# Side-chain swaps in a nanobody against a phosphohexomutase domain

Target sequence: MALFLTGLAKKKCKVSELRATFPNYTIAKNRIDLTPDTDIDAILHNIKDIYANDSNATVNDIDGVKIDFPDSWVHLRKSNTEPIIRVYSEAATIEQADALAKKITDIVN

Starting nanobody sequence: EVQLVESGGGLVQTGDSLRLSCAASGSDLSDDAMAWFRQAPGKQRELVARVSSDGTANYADFAKVRFTISRDTAKQTVYLQMSSLRPEDTAVYYCAVIRGPDLYWGQGTQVTVSS

Backbone model:
């Protein structure tokens, strides 16, 4: 939305009829494979606590843990059918979405 | 680049207190949160306490009563005062800076609590 227009203004493009281009935000789908004895709820609770009350993040724990950053988000939830945590993320590019997922999943180790 | 150095760990007995310190350098952290994590052998790294840039502190449930986090913004230093230590508090304690989705880690300091 309005945040994406800042880049065009800083380039001093005065002559051409360039239209503001919104980046096509991309969702990456990742997963954390776990052993059956891993406490998935404790992992999700720990990730929630890291970002709770952070001024640069908004945490929602209604369905797993979703963390919204100013221009991206990551959502972790347990699977009902497999011993995994599903990790979905969205950012301006697929590469950035995958990088965000990796940063968060590396906390789990 | 953020550099974090923990100190204050050691071997203590059940019931003792320890104060951990973490000095940060290499970047201005005035807008970042600082935190303590711990990792016991064979367990996952877990948050102990976090202090926001405005001084607001949050604690894991196990830490709420016995531990206090604080920061000295002028020195870019975060502290963890631990009291009534128990053998289950034995872990490597890591200092961290939380900057958006990024975490920057110290090398850790060992705390060992004997019975």
């Amino acid at each position: 939305m309005a945040l994406f227009l800042t880049g065009l203004a800083k380039k001093k493009c005065k002559v051409s009829e360039l239209r503001a281009t919104f980046p096509n935000y991309t969702i990456a789908k990742n997963r954390i494979d776990l052993t059956p004895d891993t406490d998935i709820d404790a992992i999700l609770h720990n990730i929630k606590d890291i970002y709770a009350n952070d001024s640069n993040a908004t945490v929602n724990d209604i369905d797993g843990v979703k963390i919204d950053f100013p221009d991206s988000w990551v959502h972790l939830r347990k699977s009902n059918t497999e011993p995994i945590i599903r990790v979905y993320s969205e950012a301006a590019t697929i590469e950035q979405a995958d990088a965000l997922a990796k940063k968060i999943t590396d906390i789990v180790n | 680049e953020v550099q974090l150095v923990e100190s204050g760990g050691g071997l203590v007995q059940t019931g003792d207190s320890l104060r951990l310190s973490c000095a940060a350098s290499g970047s201005d952290l005035s807008d970042d949160a600082m935190a303590w994590f711990r990792q016991a052998p064979g367990k996952q790294r877990e948050l102990v306490a976090r202090v926001s840039s405005d001084g607001t502190a949050n604690y894991a449930d196990f830490a709420k009563v016995r531990f206090t986090i604080s920061r000295d913004t002028a020195k870019q230093t975060v502290y963890l005062q631990m009291s009534s230590l128990r053998p289950e508090d034995t872990a490597v304690y890591y200092c961290a800076v939380i900057r958006g989705p990024d975490l920057y880690w110290g090398q850790g300091t060992q705390v060992t609590v004997s019975s």

The target was an alpha-D-phosphohexomutase C-terminal domain-containing protein from Prevotellaceae. Residues are numbered sequentially along each chain, without an antibody numbering scheme. All structures and outcomes here came from computation, and none was confirmed by experiment.

The site spanned two target helices, one bearing Asn46, Asp49, Ile50 and Tyr51, the other Leu100, Lys103 and Ile107. The first led into a loop at Ala52, and Phe69 lay on a nearby strand. The nanobody met this surface with its framework and its CDR2 and CDR3 loops. Each design was built from and compared with the best so far, called the reference.

## 1. Binder position 100

Alanine in place of Gly100 appeared beneficial to predicted binding and gave the new reference. This CDR3 glycine had only grazed the target's Tyr51 and Phe69, whereas alanine rested against Tyr51. Elsewhere, binder Arg45 gained hydrogen bonds to the backbone of target Asp106 and Ile107, and binder Leu103 reached target Ile50. The added methyl probably filled a small gap and may have steadied the loop.

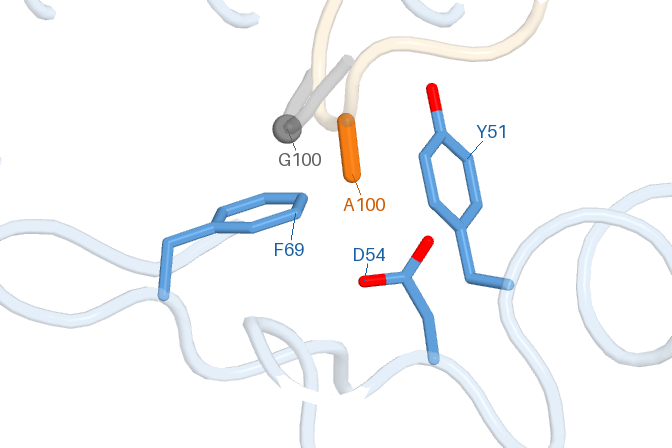
Alanine in place of Gly100 near target Tyr51, Asp54 and Phe69, with the old side chain gray, the new one orange and target residues blue. These views use one predicted model apiece and draw its polar contacts as dashes; the text goes by what most predictions agree on, which may be fewer bonds.

## 2. Binder position 102

With glutamate in place of Asp102, the binder was predicted to hold the target less strongly. Both CDR3 acids formed a salt bridge with target Lys103, but binder Leu103 now lost touch with target Ile50. The longer side chain may have nudged the loop while adding no new attraction.

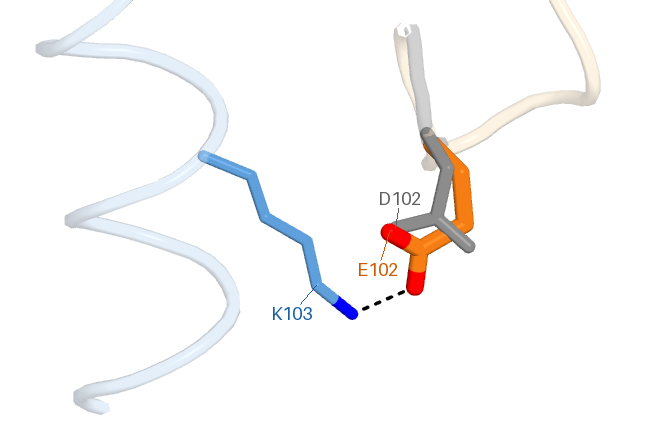
Glutamate in place of Asp102, beside target Lys103.

## 3. Binder position 50

The design with lysine in place of Arg50 was improved in modelled binding and became the reference. In CDR2, arginine had hydrogen-bonded to the backbone of target Ala52. Lysine bonded to the backbone of target Asp49, Ile50 and Ala52, and lay against Asp49 and Ile50. Carbonyls at a helix end lack their usual partners, and lysine's compact charged tip probably reached them better than arginine's broad, flat one.

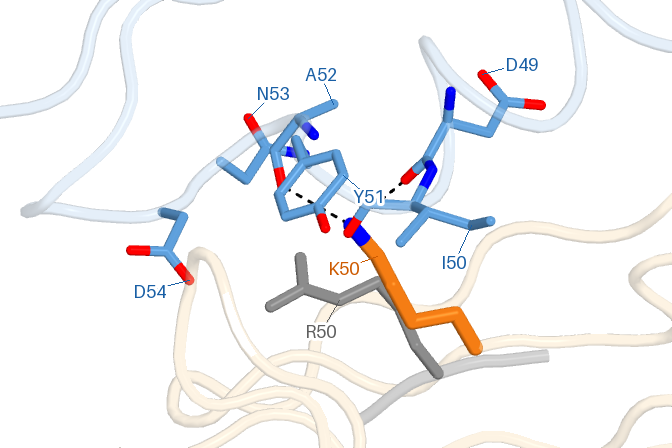
Lysine in place of Arg50, beside target residues Asp49 through Asp54.

## 4. Binder positions 98 and 102

Valine in place of Ile98, with proline in place of Asp102, lost heavily to the reference on predicted affinity. No reliable complex emerged. Valine shortened a CDR3 side chain that had touched target Ile50, while proline removed the charge paired with target Lys103 and constrained the backbone. Either could have been responsible.

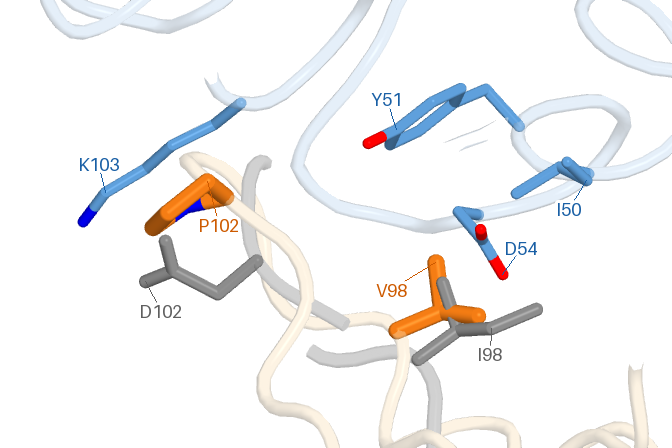
Valine in place of Ile98 and proline in place of Asp102, with target Ile50, Tyr51 and Lys103.

## 5. Binder position 100

Given threonine in place of Ala100, the design was expected to roughly equal the reference in binding. Threonine kept alanine's contacts with target Tyr51 and Phe69, reached Asn56 and hydrogen-bonded to the target's Asp54. Binder Leu103, however, left target Ile50. Gains and losses may have cancelled, and alanine stayed.

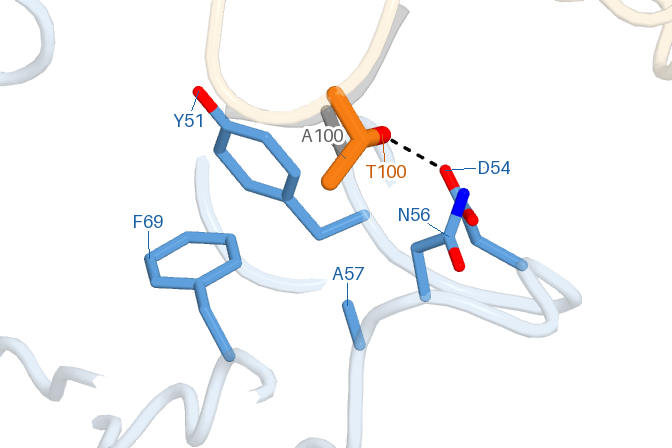
Threonine in place of Ala100, among target Tyr51, Asp54, Asn56 and Phe69.

## 6. Binder positions 52 and 98

With asparagine in place of Ser52 and methionine in place of Ile98, the binder was predicted to underperform the reference badly. Like serine, the CDR2 asparagine only brushed target Ala52 and Asn53. Methionine still met target Ile50, and binder Trp105 gained contact with target Ile107. These contacts did not explain the drop, and neither swap was tested alone.

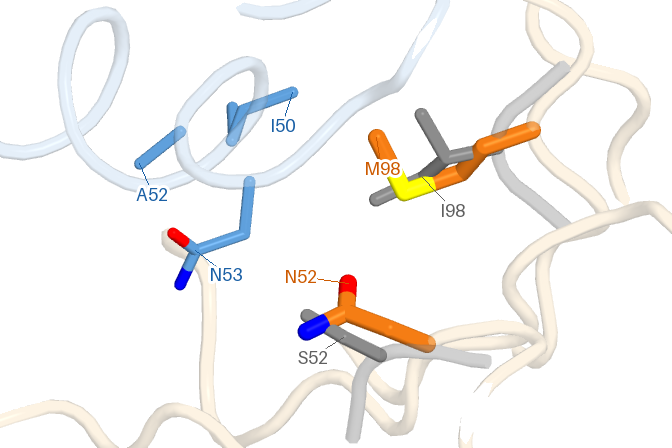
Methionine in place of Ile98 and asparagine in place of Ser52, with target Ile50, Ala52 and Asn53.

## 7. Binder position 100

Asparagine in place of Ala100 appeared highly detrimental to computed binding. It retained target Tyr51 and Phe69 and reached the target's Asp54, while binder Leu47 gained a backbone hydrogen bond to target Asn46. The contacts alone gave no clear reason. Unlike threonine, asparagine made no hydrogen bond here, so its amide may have been shielded from water without compensation.

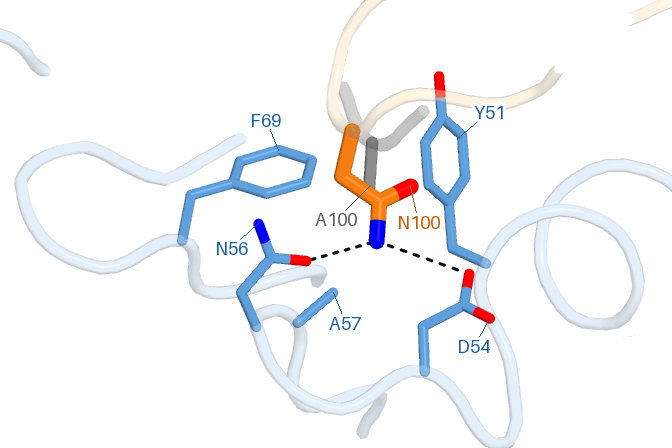
Asparagine in place of Ala100, among target Tyr51, Asp54, Asn56 and Phe69.

## 8. Binder position 50

With asparagine in place of Lys50, the binder was expected to bind far less strongly, and it could not be placed with confidence. Asparagine can donate hydrogen bonds, but it is short and neutral, and probably could not reproduce lysine's hold on the backbone of target Asp49, Ile50 and Ala52.

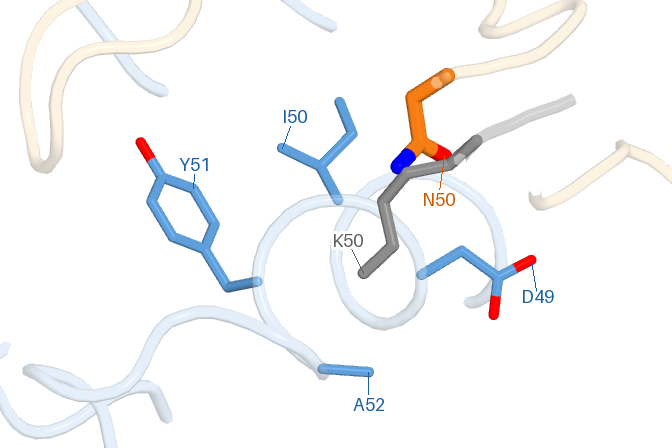
Asparagine in place of Lys50, beside target Asp49, Ile50, Tyr51 and Ala52.

## 9. Binder position 50

In predicted binding, the design with phenylalanine in place of Lys50 was severely impaired, with no dependable binding geometry. A ring might cover target Ile50, but it has no donor to offer the backbone carbonyls that lysine had engaged.

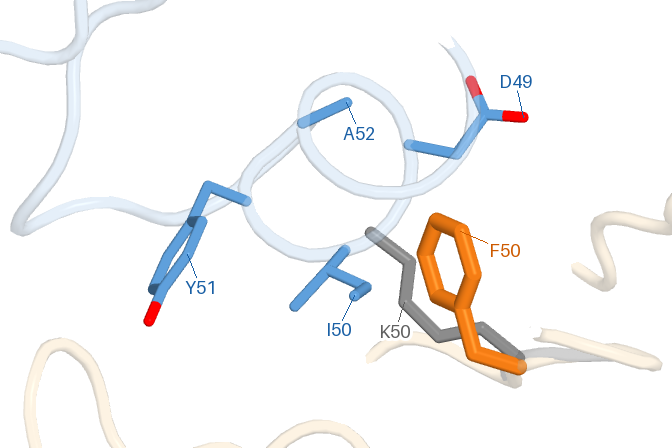
Phenylalanine in place of Lys50, overlaid on the reference pose beside target Asp49 through Ala52.

## 10. Binder positions 50 and 100

Histidine in place of Lys50, with threonine in place of Ala100, trailed the reference widely on modelled affinity and left the pose uncertain. Threonine alone had been neutral, which pointed to histidine. Shorter than lysine and mostly uncharged, it probably served the target's helix end poorly.

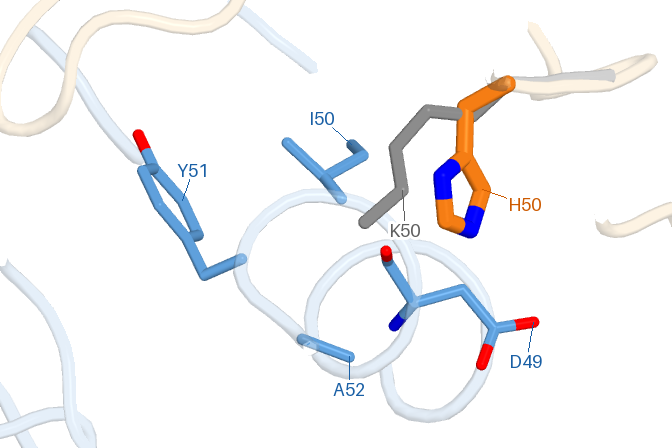
Histidine in place of Lys50, overlaid on the reference pose beside target Asp49 through Ala52.

## 11. Binder positions 56 and 101

Given valine in place of Thr56 and aspartate in place of Pro101, the design was expected to fall far short of the reference. Its placement was unreliable. The CDR2 threonine had hardly met target Asn53, whereas the CDR3 proline had nestled against target Phe69 and Leu100 and made a backbone hydrogen bond to Tyr51. Putting a charge on that hydrophobic patch seemed the likelier cause, though it was not isolated.

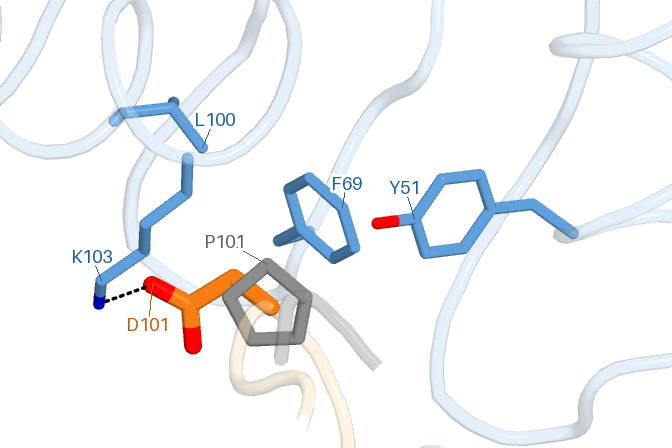
Aspartate in place of Pro101, among target Tyr51, Phe69, Leu100 and Lys103.

## 12. Binder position 50

With tyrosine in place of Lys50, the binder was predicted to perform much worse than the reference, and no credible complex formed. Tyrosine's hydroxyl can donate a hydrogen bond, but on a rigid, bulky ring it was probably no substitute for lysine's flexible reach to the target backbone.

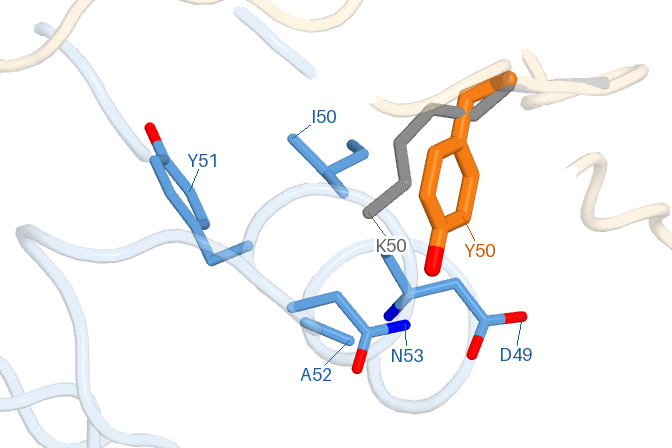
Tyrosine in place of Lys50, overlaid on the reference pose beside target Asp49 through Asn53.

## 13. Binder position 52

Tyrosine in place of Ser52 appeared very harmful to predicted binding, leaving the docking unresolved. Serine had merely skimmed target Ala52 and Asn53, but a light contact need not mean spare room. The ring may have crowded that loop or the binder's own Lys50.

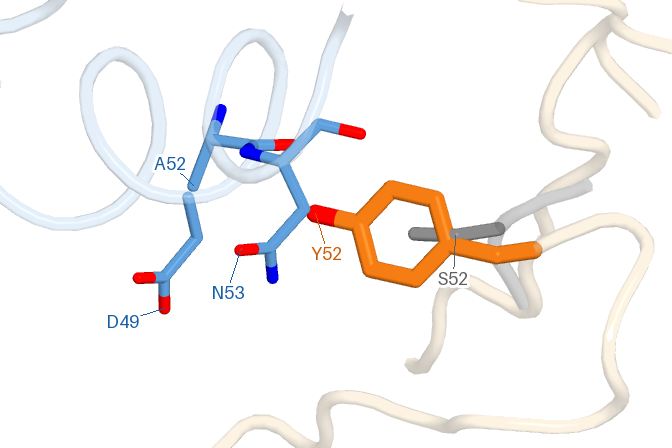
Tyrosine in place of Ser52, overlaid on the reference pose near target Asp49, Ala52 and Asn53.

## 14. Binder positions 52 and 101

With arginine in place of Ser52 and aspartate in place of Pro101, the binder was expected to bind less strongly. Arginine hydrogen-bonded to the backbone of target Asn53, and binder Leu47 gained a backbone bond to target Asn46. Aspartate stayed against target Phe69 and Leu100 and formed a salt bridge with Lys103, but lost proline's bond to Tyr51. Binder Ala100 left target Tyr51 and Phe69, and binder Asp102 lost its close fit against target Lys103. The new bonds apparently did not repay a loosened CDR3, although neither swap was isolated.

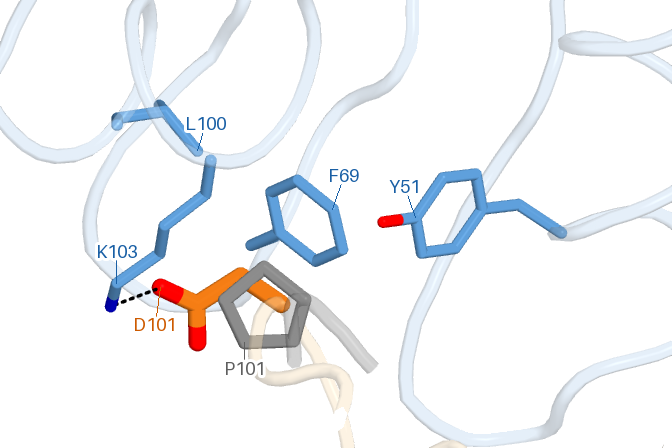
Aspartate in place of Pro101, with target Tyr51, Phe69, Leu100 and Lys103.

## 15. Binder position 98

In computed binding, the design with histidine in place of Ile98 was greatly impaired and had no trustworthy pose. Isoleucine had made a nonpolar contact with target Ile50, for which a flat, polar ring was probably a poor match.

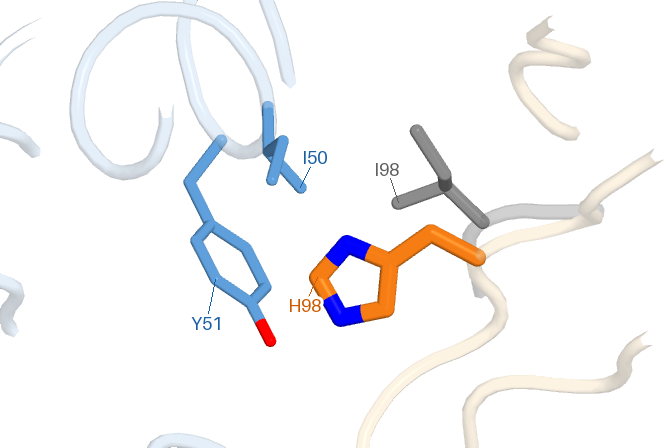
Histidine in place of Ile98, overlaid on the reference pose beside target Ile50 and Tyr51.

## 16. Binder positions 50 and 101

Arginine in place of Lys50, with valine in place of Pro101, lost to the reference by a wide margin on predicted affinity. The pose was doubtful. Arginine had been the weaker choice earlier yet had still allowed a complex, so valine may have added to the damage, perhaps by removing proline's rigidity beside target Phe69 and Leu100.

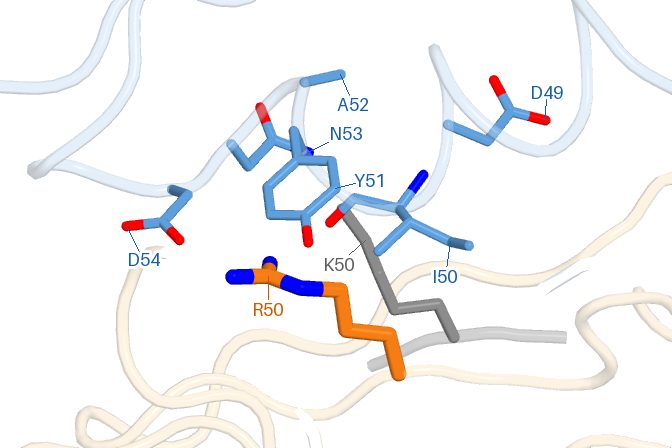
Arginine in place of Lys50, beside target residues Asp49 through Asp54.

## 17. Binder positions 52 and 58

Given aspartate in place of Ser52 and tyrosine in place of Asn58, the design was expected to surpass the reference in binding, and it took over that role. Both old CDR2 residues had only grazed the target loop. Aspartate now touched and hydrogen-bonded to target Asn53, as tyrosine settled against target Asp49 and Ala52. The binder's own Asp54 also gained a hydrogen bond to target Asn53. Carboxylates suit an amide's donor group and a ring adds contact area, so either swap or both may have helped.

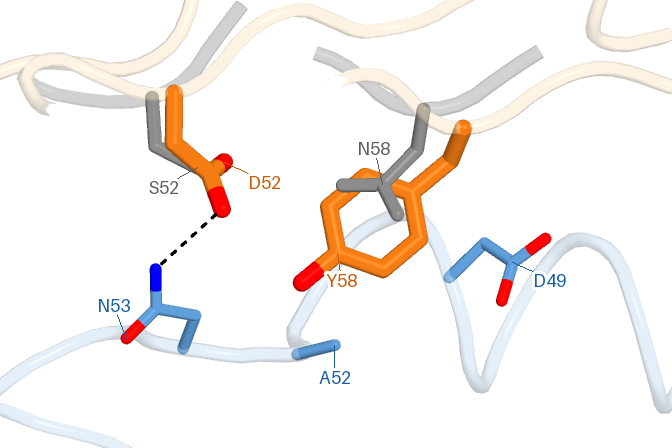
Tyrosine in place of Asn58 and aspartate in place of Ser52, with target Asp49, Ala52 and Asn53.

## 18. Binder positions 52 and 103

With phenylalanine in place of Asp52 and tyrosine in place of Leu103, the binder was predicted to lag far behind the reference, with no convincing placement. Phenylalanine could not keep the hydrogen bond to target Asn53, and tyrosine may have been too large for leucine's spot against target Ile50 and Ile107. Their effects could not be separated.

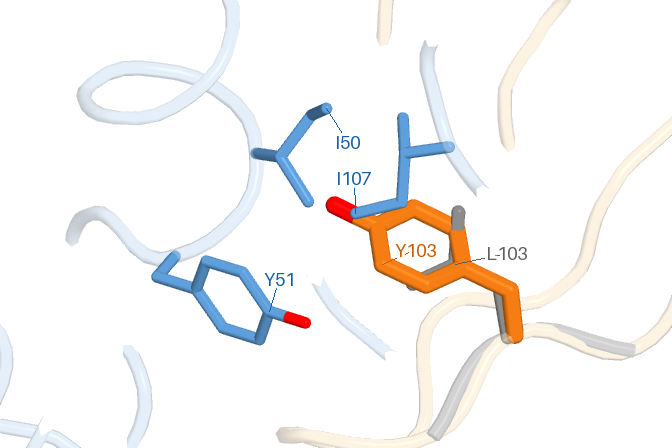
Tyrosine in place of Leu103, overlaid on the reference pose near target Ile50, Tyr51 and Ile107.

## The best design and what the predictions favor

Design 17 was the best overall, carrying Lys50, Asp52, Tyr58 and Ala100. It was predicted to bind far better than the starting nanobody, with a confidently modelled interface.

Final sequence: EVQLVESGGGLVQTGDSLRLSCAASGSDLSDDAMAWFRQAPGKQRELVAKVDSDGTAYYADFAKVRFTISRDTAKQTVYLQMSSLRPEDTAVYYCAVIRAPDLYWGQGTQVTVSS

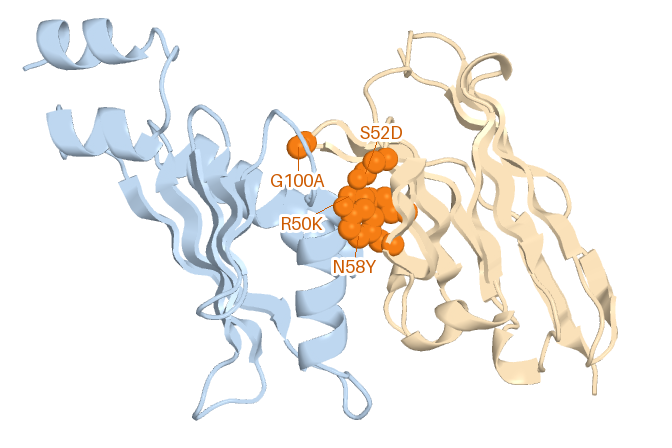
The final complex, with the target pale blue, the binder pale orange and side chains that differ from the start as orange spheres.

The predictions favored a nonpolar core over target Ile50 and Ile107, supplied by binder Phe37, Leu47, Ile98 and Leu103, with Arg45 bonding to the target backbone at Asp106 through Val108. The framework residues were never varied. Against target Tyr51, Phe69 and Leu100, the preference was for alanine or threonine at binder position 100, followed by proline. Target Lys103 paired better with aspartate than glutamate at binder position 102.

On the polar side, the target's helix end favored lysine at binder position 50 over every alternative tried. Binder Asp52 and Tyr58, supported only as a pair, extended the contact across target Asp49, Ala52 and Asn53.

The predictions argued against rings at binder positions 50 and 52, histidine at 98 and asparagine at 100. Every design that replaced Ile98, Pro101 or Leu103 also fared worse, though most carried another swap as well.